# Substitutions in a minibinder against a Nocardia DUF320 protein

The target was a DUF320 domain-containing protein from Nocardia.

Target sequence: MLFALSPQAAAATGTASCTGGNLDIQTSPIGMSDGPVNGTVSGTFSGCDLKSVEGTFTGTGNCNDVNATVDADLLWNNGDKTHVSGPFHVPGGTVPPAASNTLPATSGPGAGTNLVVNTGPLDNPAGMVGPCMSDGARSISAPIQSVTLG

Starting minibinder sequence: NEMMDFLNLKFQQHQHDKEFLREFLEIVKDEERKYVDRVRHPHLYHGDLEEDKEIVRELRALIRKVKEALRQ

Here is the predicted structure of the unmutated complex.
């Protein structure tokens, strides 16, 4: 009882189980031929103590298959940050069905554990087919189905 | 052909998603019309006529697969 903590923002526990959110991806143009894949990811989480993500990625691919390395910071509601970094493979390229990716957490709360991100399906996946056959896909918005850390 | 590889993979990955397939069918039909036009007017296009004919055959095969998946 008398160990009541001050109202300091509680440290993030390093575990999360999120039930929703969205990722917004801006990328170099991705078409049907192999080429560079680089850009930014940003997003929001819901149903958990994670607030948002911001990061960058570099790699190669095409609209059928993307392999990249992502480096991103997860922002907790209390202001703490967790860094995740690792390989990210999208075997459906820029028009994936539902997808799952696992990224190691390398610093901050939850370091030494894995972030598992389940995304999709895209809200309008057929709408991404045309850009792939023309000027290239540049912007992708994918719903988060679930996220776990820890 | 890169386009046909792409379209066939998207069908494989989304073949149980009827909302996707309805829009996808129209996309594939549009491509088929474009290549039929190329085959009918080879002097207007700087393409390989035999390749264009093969693409038409492949697009038509894909259209049939999409229509069948929509019926199930």
């Amino acid at each position: 009882m008398l160990f009541a903590l001050s109202p300091q923002a509680a440290a993030a526990t390093g575990t999360a189980s999120c039930t929703g959110g969205n990722l917004d991806i801006q990328t170099s143009p991705i078409g049907m031929s192999d080429g560079p894949v680089n850009g930014t990811v940003s997003g929001t989480f819901s149903g958990c103590d994670l607030k948002s993500v911001e990061g960058t990625f570099t790699g190669t691919g095409n609209c059928n298959d993307v392999n990249a390395t992502v480096d991103a910071d997860l922002l907790w509601n209390n202001g703490d940050k967790t860094h995740v970094s690792g390989p990210f493979h999208v075997p459906g390229g820029t028009v994936p069905p539902a997808a799952s990716n696992t990224l190691p957490a390398t610093s901050g709360p939850g370091a030494g554990t894995n972030l598992v991100v389940n995304t999709g399906p895209l809200d309008n996946p057929a709408g991404m087919v045309g850009p792939c056959m023309s000027d290239g896909a540049r912007s992708i918005s994918a719903p988060i189905q679930s996220v776990t850390l820890g | 052909n890169e386009m046909m590889d792409f379209l066939n993979l998207k069908f494989q990955q989304h073949q149980h998603d009827k909302e996707f397939l309805r829009e996808f069918l129209e996309i594939v039909k549009d491509e088929e019309r474009k290549y039929v036009d190329r085959v009918r007017h080879p002097h207007l296009y700087h393409g390989d006529l035999e390749e264009d004919k093969e693409i038409v055959r492949e697009l038509r095969a894909l259209i049939r697969k999409v229509k069948e998946a929509l019926r199930q």

All structures and changes in binding described here were computed by a prediction model, and none was measured experimentally.

## 1. Leu7Met

Leu7Met, in the binder's first helix, ranked lower than the starting design, which remained the template (the best design so far). Both side chains lay against target Met133. The contacts did not explain the decline, although branched leucine may have fitted this hydrophobic spot better than flexible methionine.

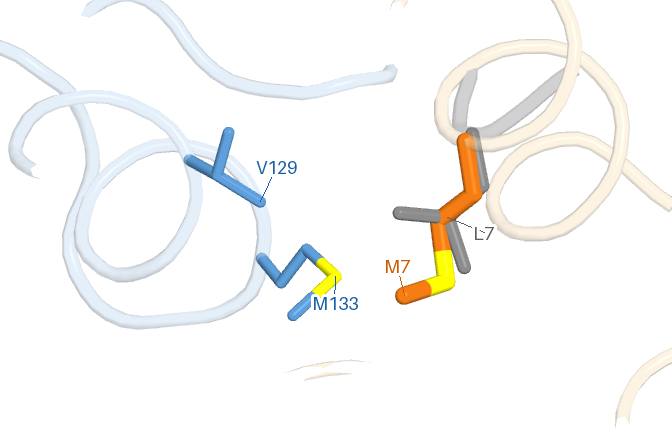
Leu7Met near target Val129 and Met133, with the old side chain in gray, the new one in orange and target residues in blue. Dashes in these pictures mark polar contacts in a single prediction; the text goes by what most predictions agree on, which may be fewer bonds.

## 2. Asp5Glu/Phe6Met/Phe24Leu/Ile27Thr

Asp5Glu/Phe6Met/Phe24Leu/Ile27Thr was predicted to destabilize the complex greatly, and the variant could not be placed reliably on the target. In the template, binder Phe6 nestled among target Met32, Cys63, Asn64, Val129, Cys132 and Met133, while Phe24 and Ile27 in the second helix met target Val129. Binder Asp5 had no steady partner. Reduced hydrophobic packing was a plausible cause, but no single substitution could be blamed.

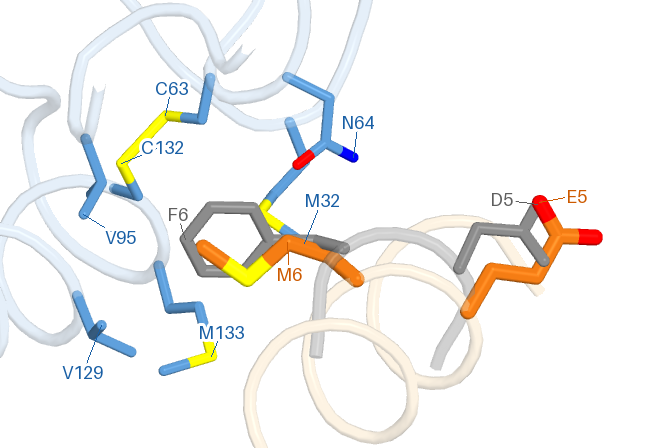
Phe6Met and Asp5Glu with target Met32, Cys63, Asn64, Val95, Val129, Cys132 and Met133.

## 3. Leu9Asn/Lys10Glu/Ile27Val/Glu31Asp

The Leu9Asn/Lys10Glu/Ile27Val/Glu31Asp variant was expected to be a much weaker binder, and its position was uncertain. Binder Lys10 had hydrogen-bonded to the backbone of target Cys63 and Gly92 and rested against Val95. Lysine can donate hydrogen bonds to backbone carbonyls, whereas charged glutamate cannot. The accompanying substitutions shortened or reshaped side chains facing target Asn64, Val129 and Met133, and may also have contributed.

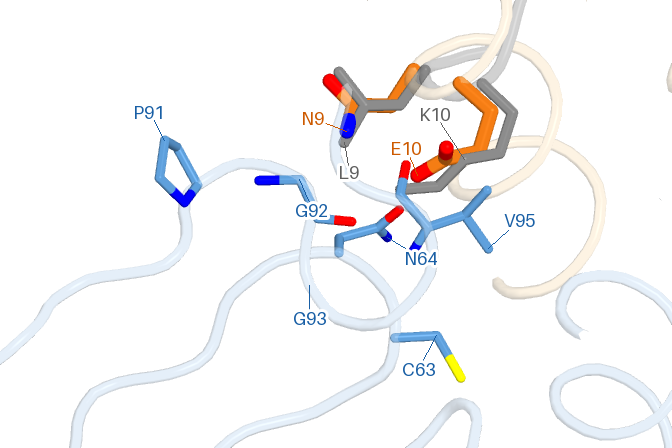
Lys10Glu and Leu9Asn near target Cys63, Asn64, Pro91, Gly92, Gly93 and Val95.

## 4. Leu7Trp/Leu9Arg/Phe24Val/Ile27Val

Leu7Trp/Leu9Arg/Phe24Val/Ile27Val ranked far lower and yielded no dependable binding geometry. It put a bulky ring where binder Leu7 had met target Met133 and a charge where Leu9 had met target Asn64. The valines also shrank the second helix's surface toward target Val129. Crowding in one place and underpacking in another may have combined.

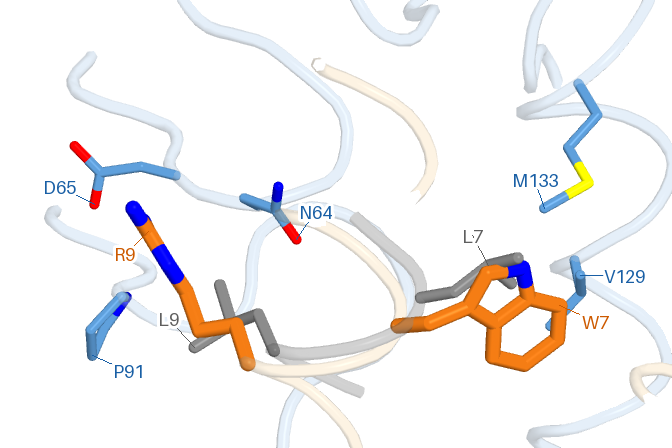
Leu7Trp and Leu9Arg with target Asn64, Asp65, Pro91, Val129 and Met133.

## 5. Asp5Leu/Leu7Lys/Lys10Leu/Glu23Tyr

Asp5Leu/Leu7Lys/Lys10Leu/Glu23Tyr was predicted to be strongly deleterious, leaving the arrangement of the complex unresolved. Binder position 7 became charged where it had faced hydrophobic target Met133, while position 10 lost its hydrogen-bond donor. Either mismatch could have mattered, as could the large ring replacing second-helix Glu23, which had contacted target Ala126.

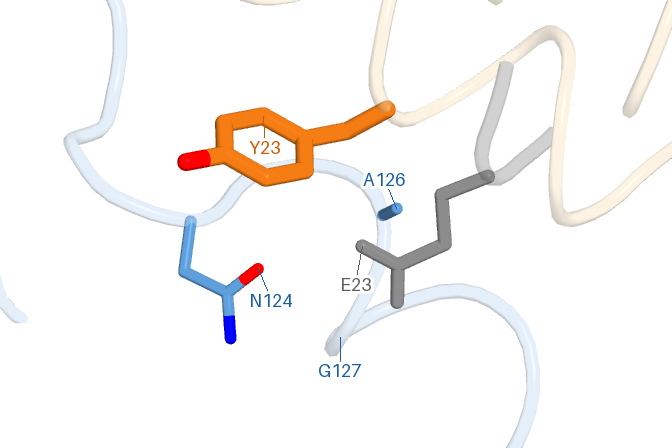
Glu23Tyr beside target Asn124, Ala126 and Gly127.

## 6. Phe6Leu/Gln13Val/Phe20Tyr/Glu31Asp

With Phe6Leu/Gln13Val/Phe20Tyr/Glu31Asp, the design ranked far below the template and could not be docked with confidence. Binder Gln13 had hydrogen-bonded to the backbone of target Pro91 and touched Pro97, and binder Phe20 had covered target Pro125, Ala126 and Val129. Losing the Phe6 ring, removing the glutamine amide and adding a hydroxyl by a nonpolar surface were all possible costs, not separable here.

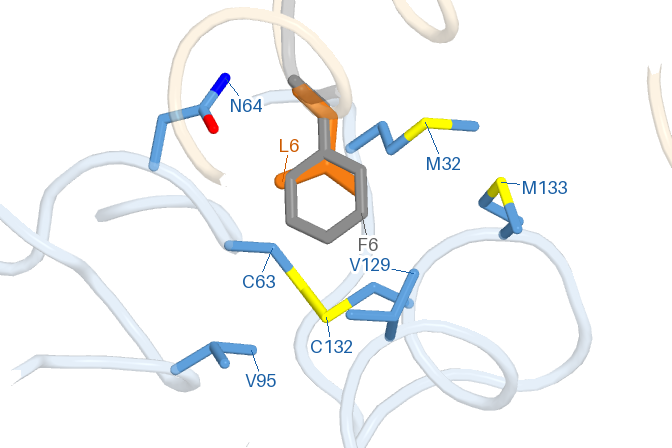
Phe6Leu, with the variant laid onto the earlier design's pose, among target Met32, Cys63, Asn64, Val95, Val129, Cys132 and Met133.

## 7. Glu2Arg/Met3Lys/Phe20Glu/Phe24Thr

A much weaker binder was expected from Glu2Arg/Met3Lys/Phe20Glu/Phe24Thr, for which no reliable placement emerged. Near the binder's N-terminus, Glu2 had contacted target Met32 and hydrogen-bonded to Ser33, and Met3 had lain against target Met32 and Met133. Charged or polar residues at binder positions 3, 20 and 24 probably suited their hydrophobic partners poorly, since burying such groups costs them their hydration.

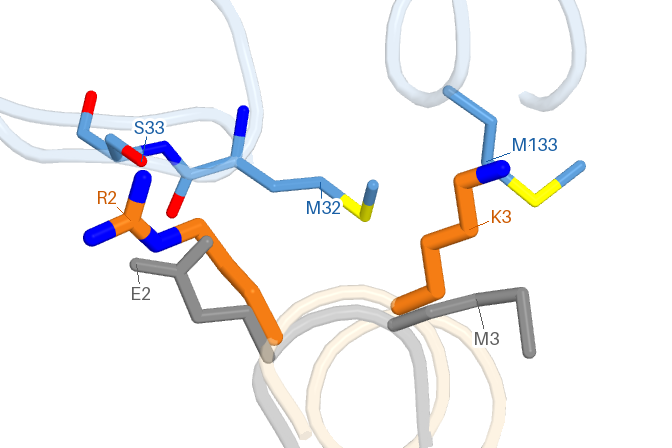
Glu2Arg and Met3Lys, with the variant laid onto the earlier design's pose, near target Met32, Ser33 and Met133.

## 8. Glu2Phe

Glu2Phe was predicted to destabilize the complex severely, and the binder no longer had a well-defined position. Phenylalanine could not retain the hydrogen bond to target Ser33, but that need not have been the cause. A rigid ring may have been hard to accommodate at this end of the first helix, beside the target's Met32 loop.

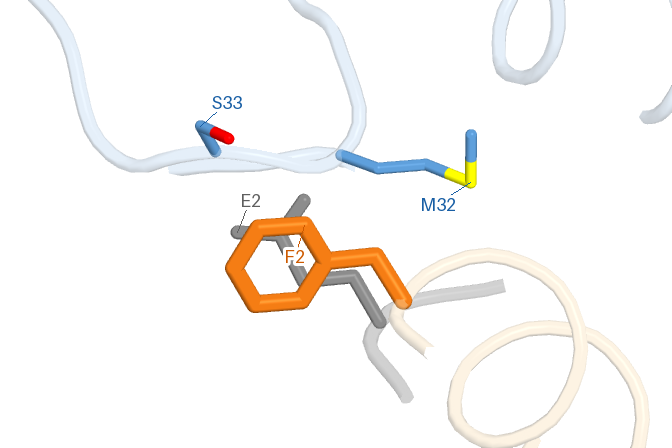
Glu2Phe next to target Met32 and Ser33.

## 9. His14Tyr

His14Tyr, in the first helix, was predicted to stabilize the complex and became the template. Histidine had hydrogen-bonded to the backbone of target Val95 and contacted Pro97 and Pro125. Tyrosine bonded to the backbone of both Val95 and Pro96 and lay against Val95 and Pro125, while binder Lys10 lost its bond to target Cys63. Prolines pair well with aromatic faces, so the larger, less polar ring may have suited this proline-rich patch.

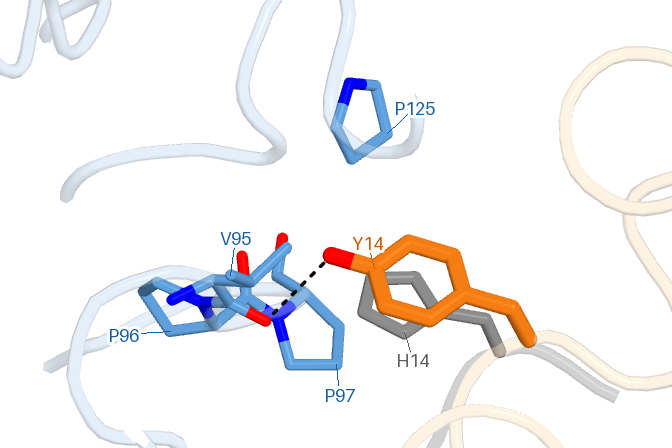
His14Tyr among target Val95, Pro96, Pro97 and Pro125.

## 10. Glu31Gln

Glu31Gln, in the second helix, was predicted to be neutral and was not adopted. Glutamine preserved the contact with target Met133. The two side chains have similar length and shape, suggesting that this contact did not depend on charge.

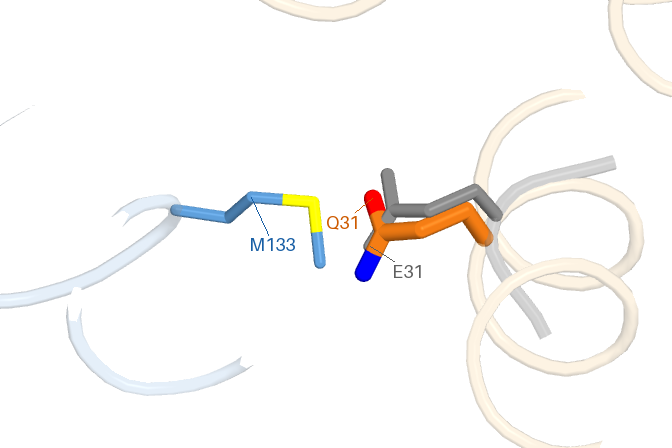
Glu31Gln beside target Met133.

## 11. Glu54Gln

Glu54Gln ranked about level with the template, which was retained. This position in the binder's third helix had no steady contact with the target before or after, consistent with its charge mattering little to the interface.

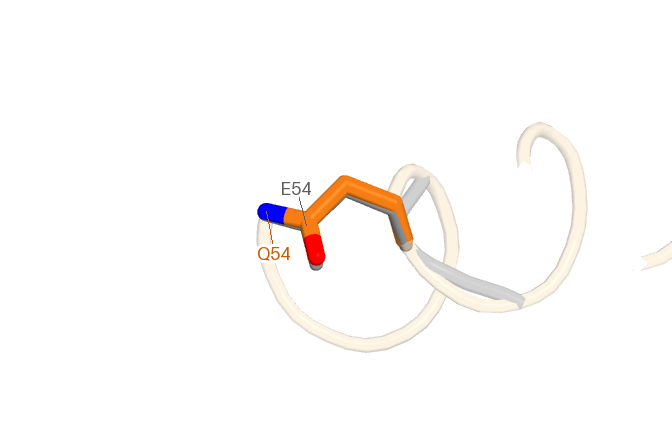
Glu54Gln, with no target residue close enough to be drawn.

## 12. Glu2Tyr/Asp5Gln/Leu7Ile/Leu9Gln

Glu2Tyr/Asp5Gln/Leu7Ile/Leu9Gln, all in the first helix, was expected to give a weaker binder. Tyr2 only grazed target Met32 and lost the interactions with Ser33. Gln9 scarcely reached target Asn64, and Gln5 lost aspartate's faint contact with it. Binder Ile7 still met target Met133, now joined by Ile27. The looser fit along the target's loops may have outweighed this gain, and the template was kept.

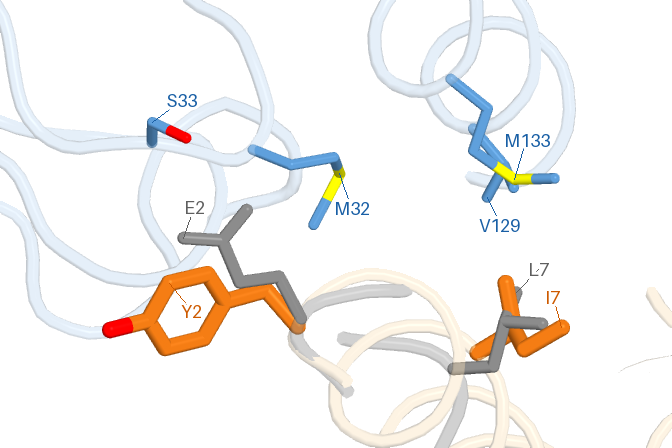
Glu2Tyr and Leu7Ile with target Met32, Ser33, Val129 and Met133.

## 13. Phe6Tyr/Leu7Phe/Leu9Lys/Glu23Tyr

Phe6Tyr/Leu7Phe/Leu9Lys/Glu23Tyr ranked far lower, with no trustworthy model of the complex. In this template, the pocket around binder Phe6 also included target Val95, and its largely nonpolar lining may have left a tyrosine hydroxyl without room or a partner. The new rings facing target Met133 and Ala126, and the charge facing Asn64, were other possible causes.

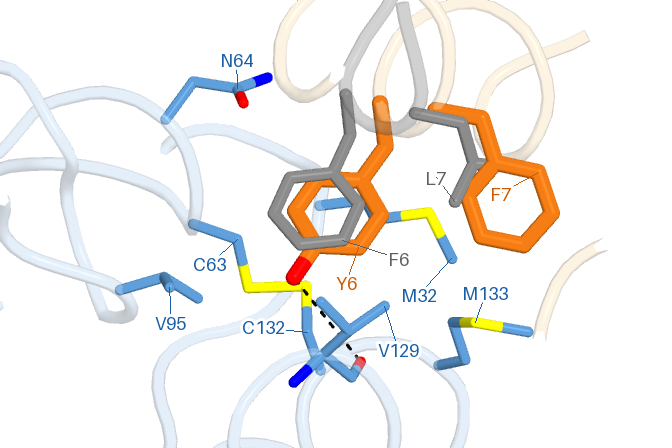
Phe6Tyr and Leu7Phe with target Met32, Cys63, Asn64, Val95, Val129, Cys132 and Met133.

## 14. Asp5Trp/Phe6Tyr/Tyr14Val/Glu23Thr

Asp5Trp/Phe6Tyr/Tyr14Val/Glu23Thr was predicted to be highly deleterious, and the binding mode became uncertain. Besides adding a hydroxyl at binder position 6, it removed the ring that had reached target Val95 and Pro125, placed a large residue near Asn64 and shortened the side chain facing Ala126. Both Phe6Tyr variants fared badly, but neither isolated that substitution.

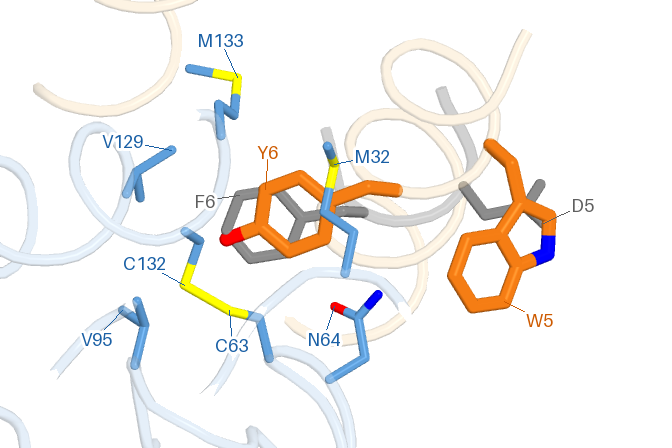
Phe6Tyr and Asp5Trp near target Met32, Cys63, Asn64, Val95, Val129, Cys132 and Met133.

## 15. Glu2Met/Ile27Thr/Glu31Gln/His41Phe

Glu2Met/Ile27Thr/Glu31Gln/His41Phe ranked higher, and all four substitutions passed into the new template. Binder Met2 lay against target Met32 without bonding to Ser33. Thr27 brushed target Val129, Gly130 and Met133, where isoleucine had rested firmly on Val129. Gln31 still met target Met133, and loop position 41 remained without a steady partner. Binder Phe6 lost contact with target Met133, and Tyr14 its packing against Val95.

These contacts did not readily explain the gain. Pairing two methionines may have helped, but only Glu31Gln had been tried alone, and it had been predicted to be neutral.

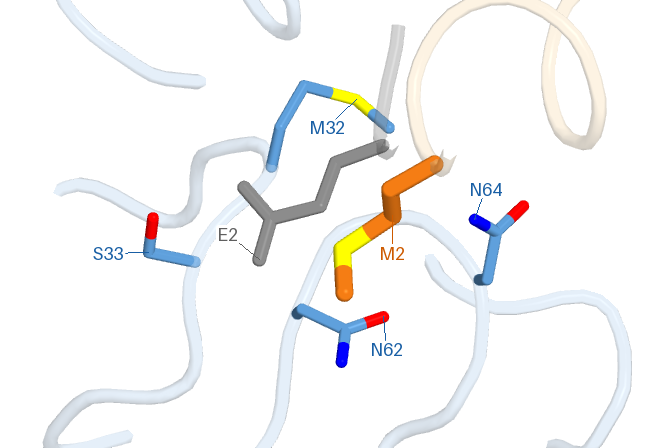
Glu2Met near target Met32, Ser33, Asn62 and Asn64.

## 16. Tyr14Phe

Tyr14Phe was predicted to leave the stability of the complex about unchanged, so tyrosine stayed. Phenylalanine lost the hydrogen bonds to the backbone of target Val95 and Pro96 but kept the template's contacts with Pro97 and Pro125. This suggested that the earlier advantage over histidine owed more to the ring than to the hydroxyl.

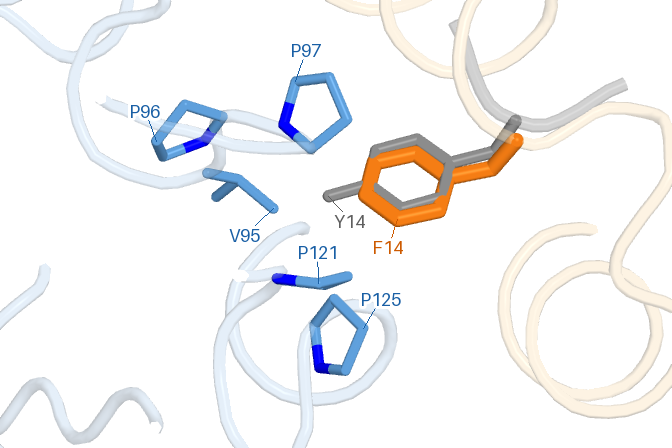
Tyr14Phe among target Val95, Pro96, Pro97, Pro121 and Pro125.

## 17. Met2Lys/Lys10Phe/Gln12Glu/Val39Ala

Met2Lys/Lys10Phe/Gln12Glu/Val39Ala was predicted to be deleterious and was discarded. Binder Lys10 had hydrogen-bonded to the backbone of target Gly92 and Val95, whereas Phe10 lay against Gly93, Leu122, Pro125 and Val129. Binder Lys2 traded contact with target Met32 for a backbone hydrogen bond to Asn64, and positions 12 and 39 had no steady partners.

Elsewhere, binder Phe6 gained target Gly93 and Met133, and Tyr14 gained Pro121, but Gln13 and Tyr14 both lost Pro97. The added packing may not have compensated for a weakened hold on the target's Gly92–Pro97 loop.

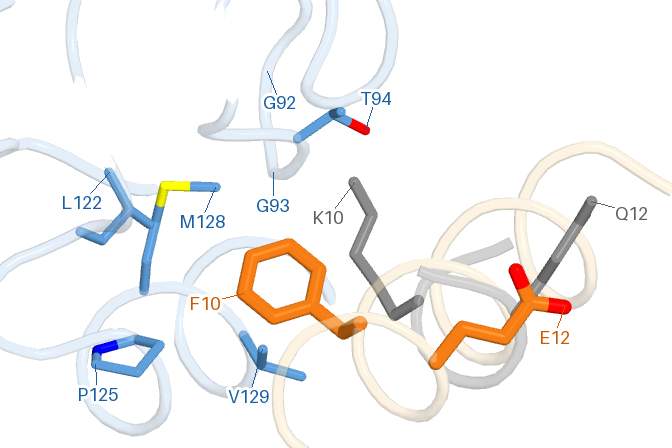
Lys10Phe and Gln12Glu with target Gly92, Gly93, Thr94, Leu122, Pro125, Met128 and Val129.

## 18. Phe20Leu

Phe20Leu was expected to produce a far weaker binder, which could not be positioned reliably. The second-helix ring had spanned Pro125, Ala126 and Val129 on the target's helical surface. Because leucine is also hydrophobic, the result suggested that this patch needed the breadth and flatness of phenylalanine.

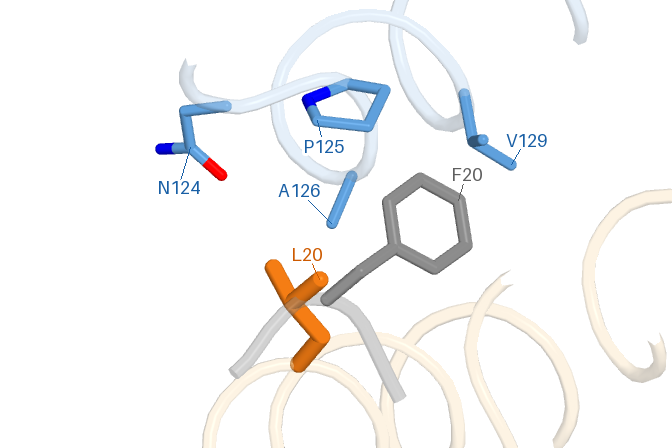
Phe20Leu near target Asn124, Pro125, Ala126 and Val129.

## 19. Met2Lys

Met2Lys alone was predicted to be neutral, and methionine was retained. Lysine gave up contact with target Met32 but formed a salt bridge with Asp34 and a backbone hydrogen bond to Asn64, apparently an even exchange. The decline in trial 17 therefore more likely arose from the other substitutions, with Lys10Phe the leading suspect.

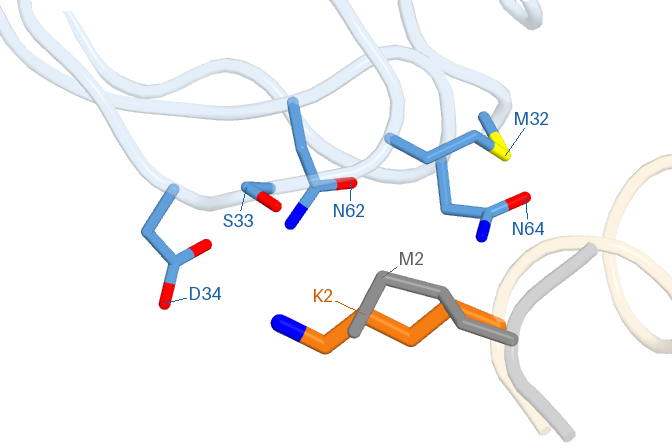
Met2Lys near target Met32, Ser33, Asp34, Asn62 and Asn64.

## What the predictions favored

The best design came from trial 15 and carried Glu2Met/His14Tyr/Ile27Thr/Glu31Gln/His41Phe. It ranked far higher than the starting design, and its interface was predicted with confidence.

Final sequence: NMMMDFLNLKFQQYQHDKEFLREFLETVKDQERKYVDRVRFPHLYHGDLEEDKEIVRELRALIRKVKEALRQ

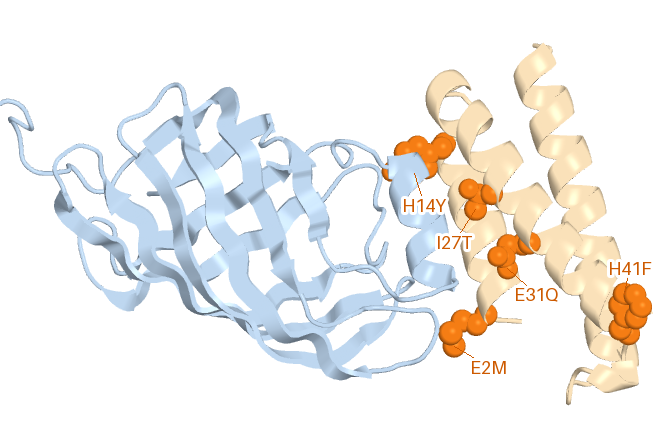
The whole final complex, with the target in pale blue, the binder in pale orange and side chains that differ from the start as orange spheres.

The predictions favored a largely hydrophobic interface carried by the binder's first two helices. Single substitutions supported phenylalanine at position 20, over target Pro125, Ala126 and Val129; tyrosine or phenylalanine at 14, against target Pro97 and Pro125; and leucine over methionine at 7, against target Met133.

Contacts and combined substitutions gave less direct support to Phe6, enclosed by target Met32, Cys63, Asn64, Val129 and Cys132, and to Lys10 as a hydrogen-bond donor to the target's loop backbone. The same held for hydrophobic Met3 and Phe24, facing target Met133 and Val129 respectively. Binder position 2 accepted flexible methionine or lysine, position 31 accepted glutamate or glutamine, and threonine was tolerated at 27.

The clearest changes to avoid were phenylalanine at binder position 2 and leucine at 20. More tentatively, the predictions disfavored any replacement of Phe6 or Lys10, and charged or smaller side chains at the main hydrophobic contacts.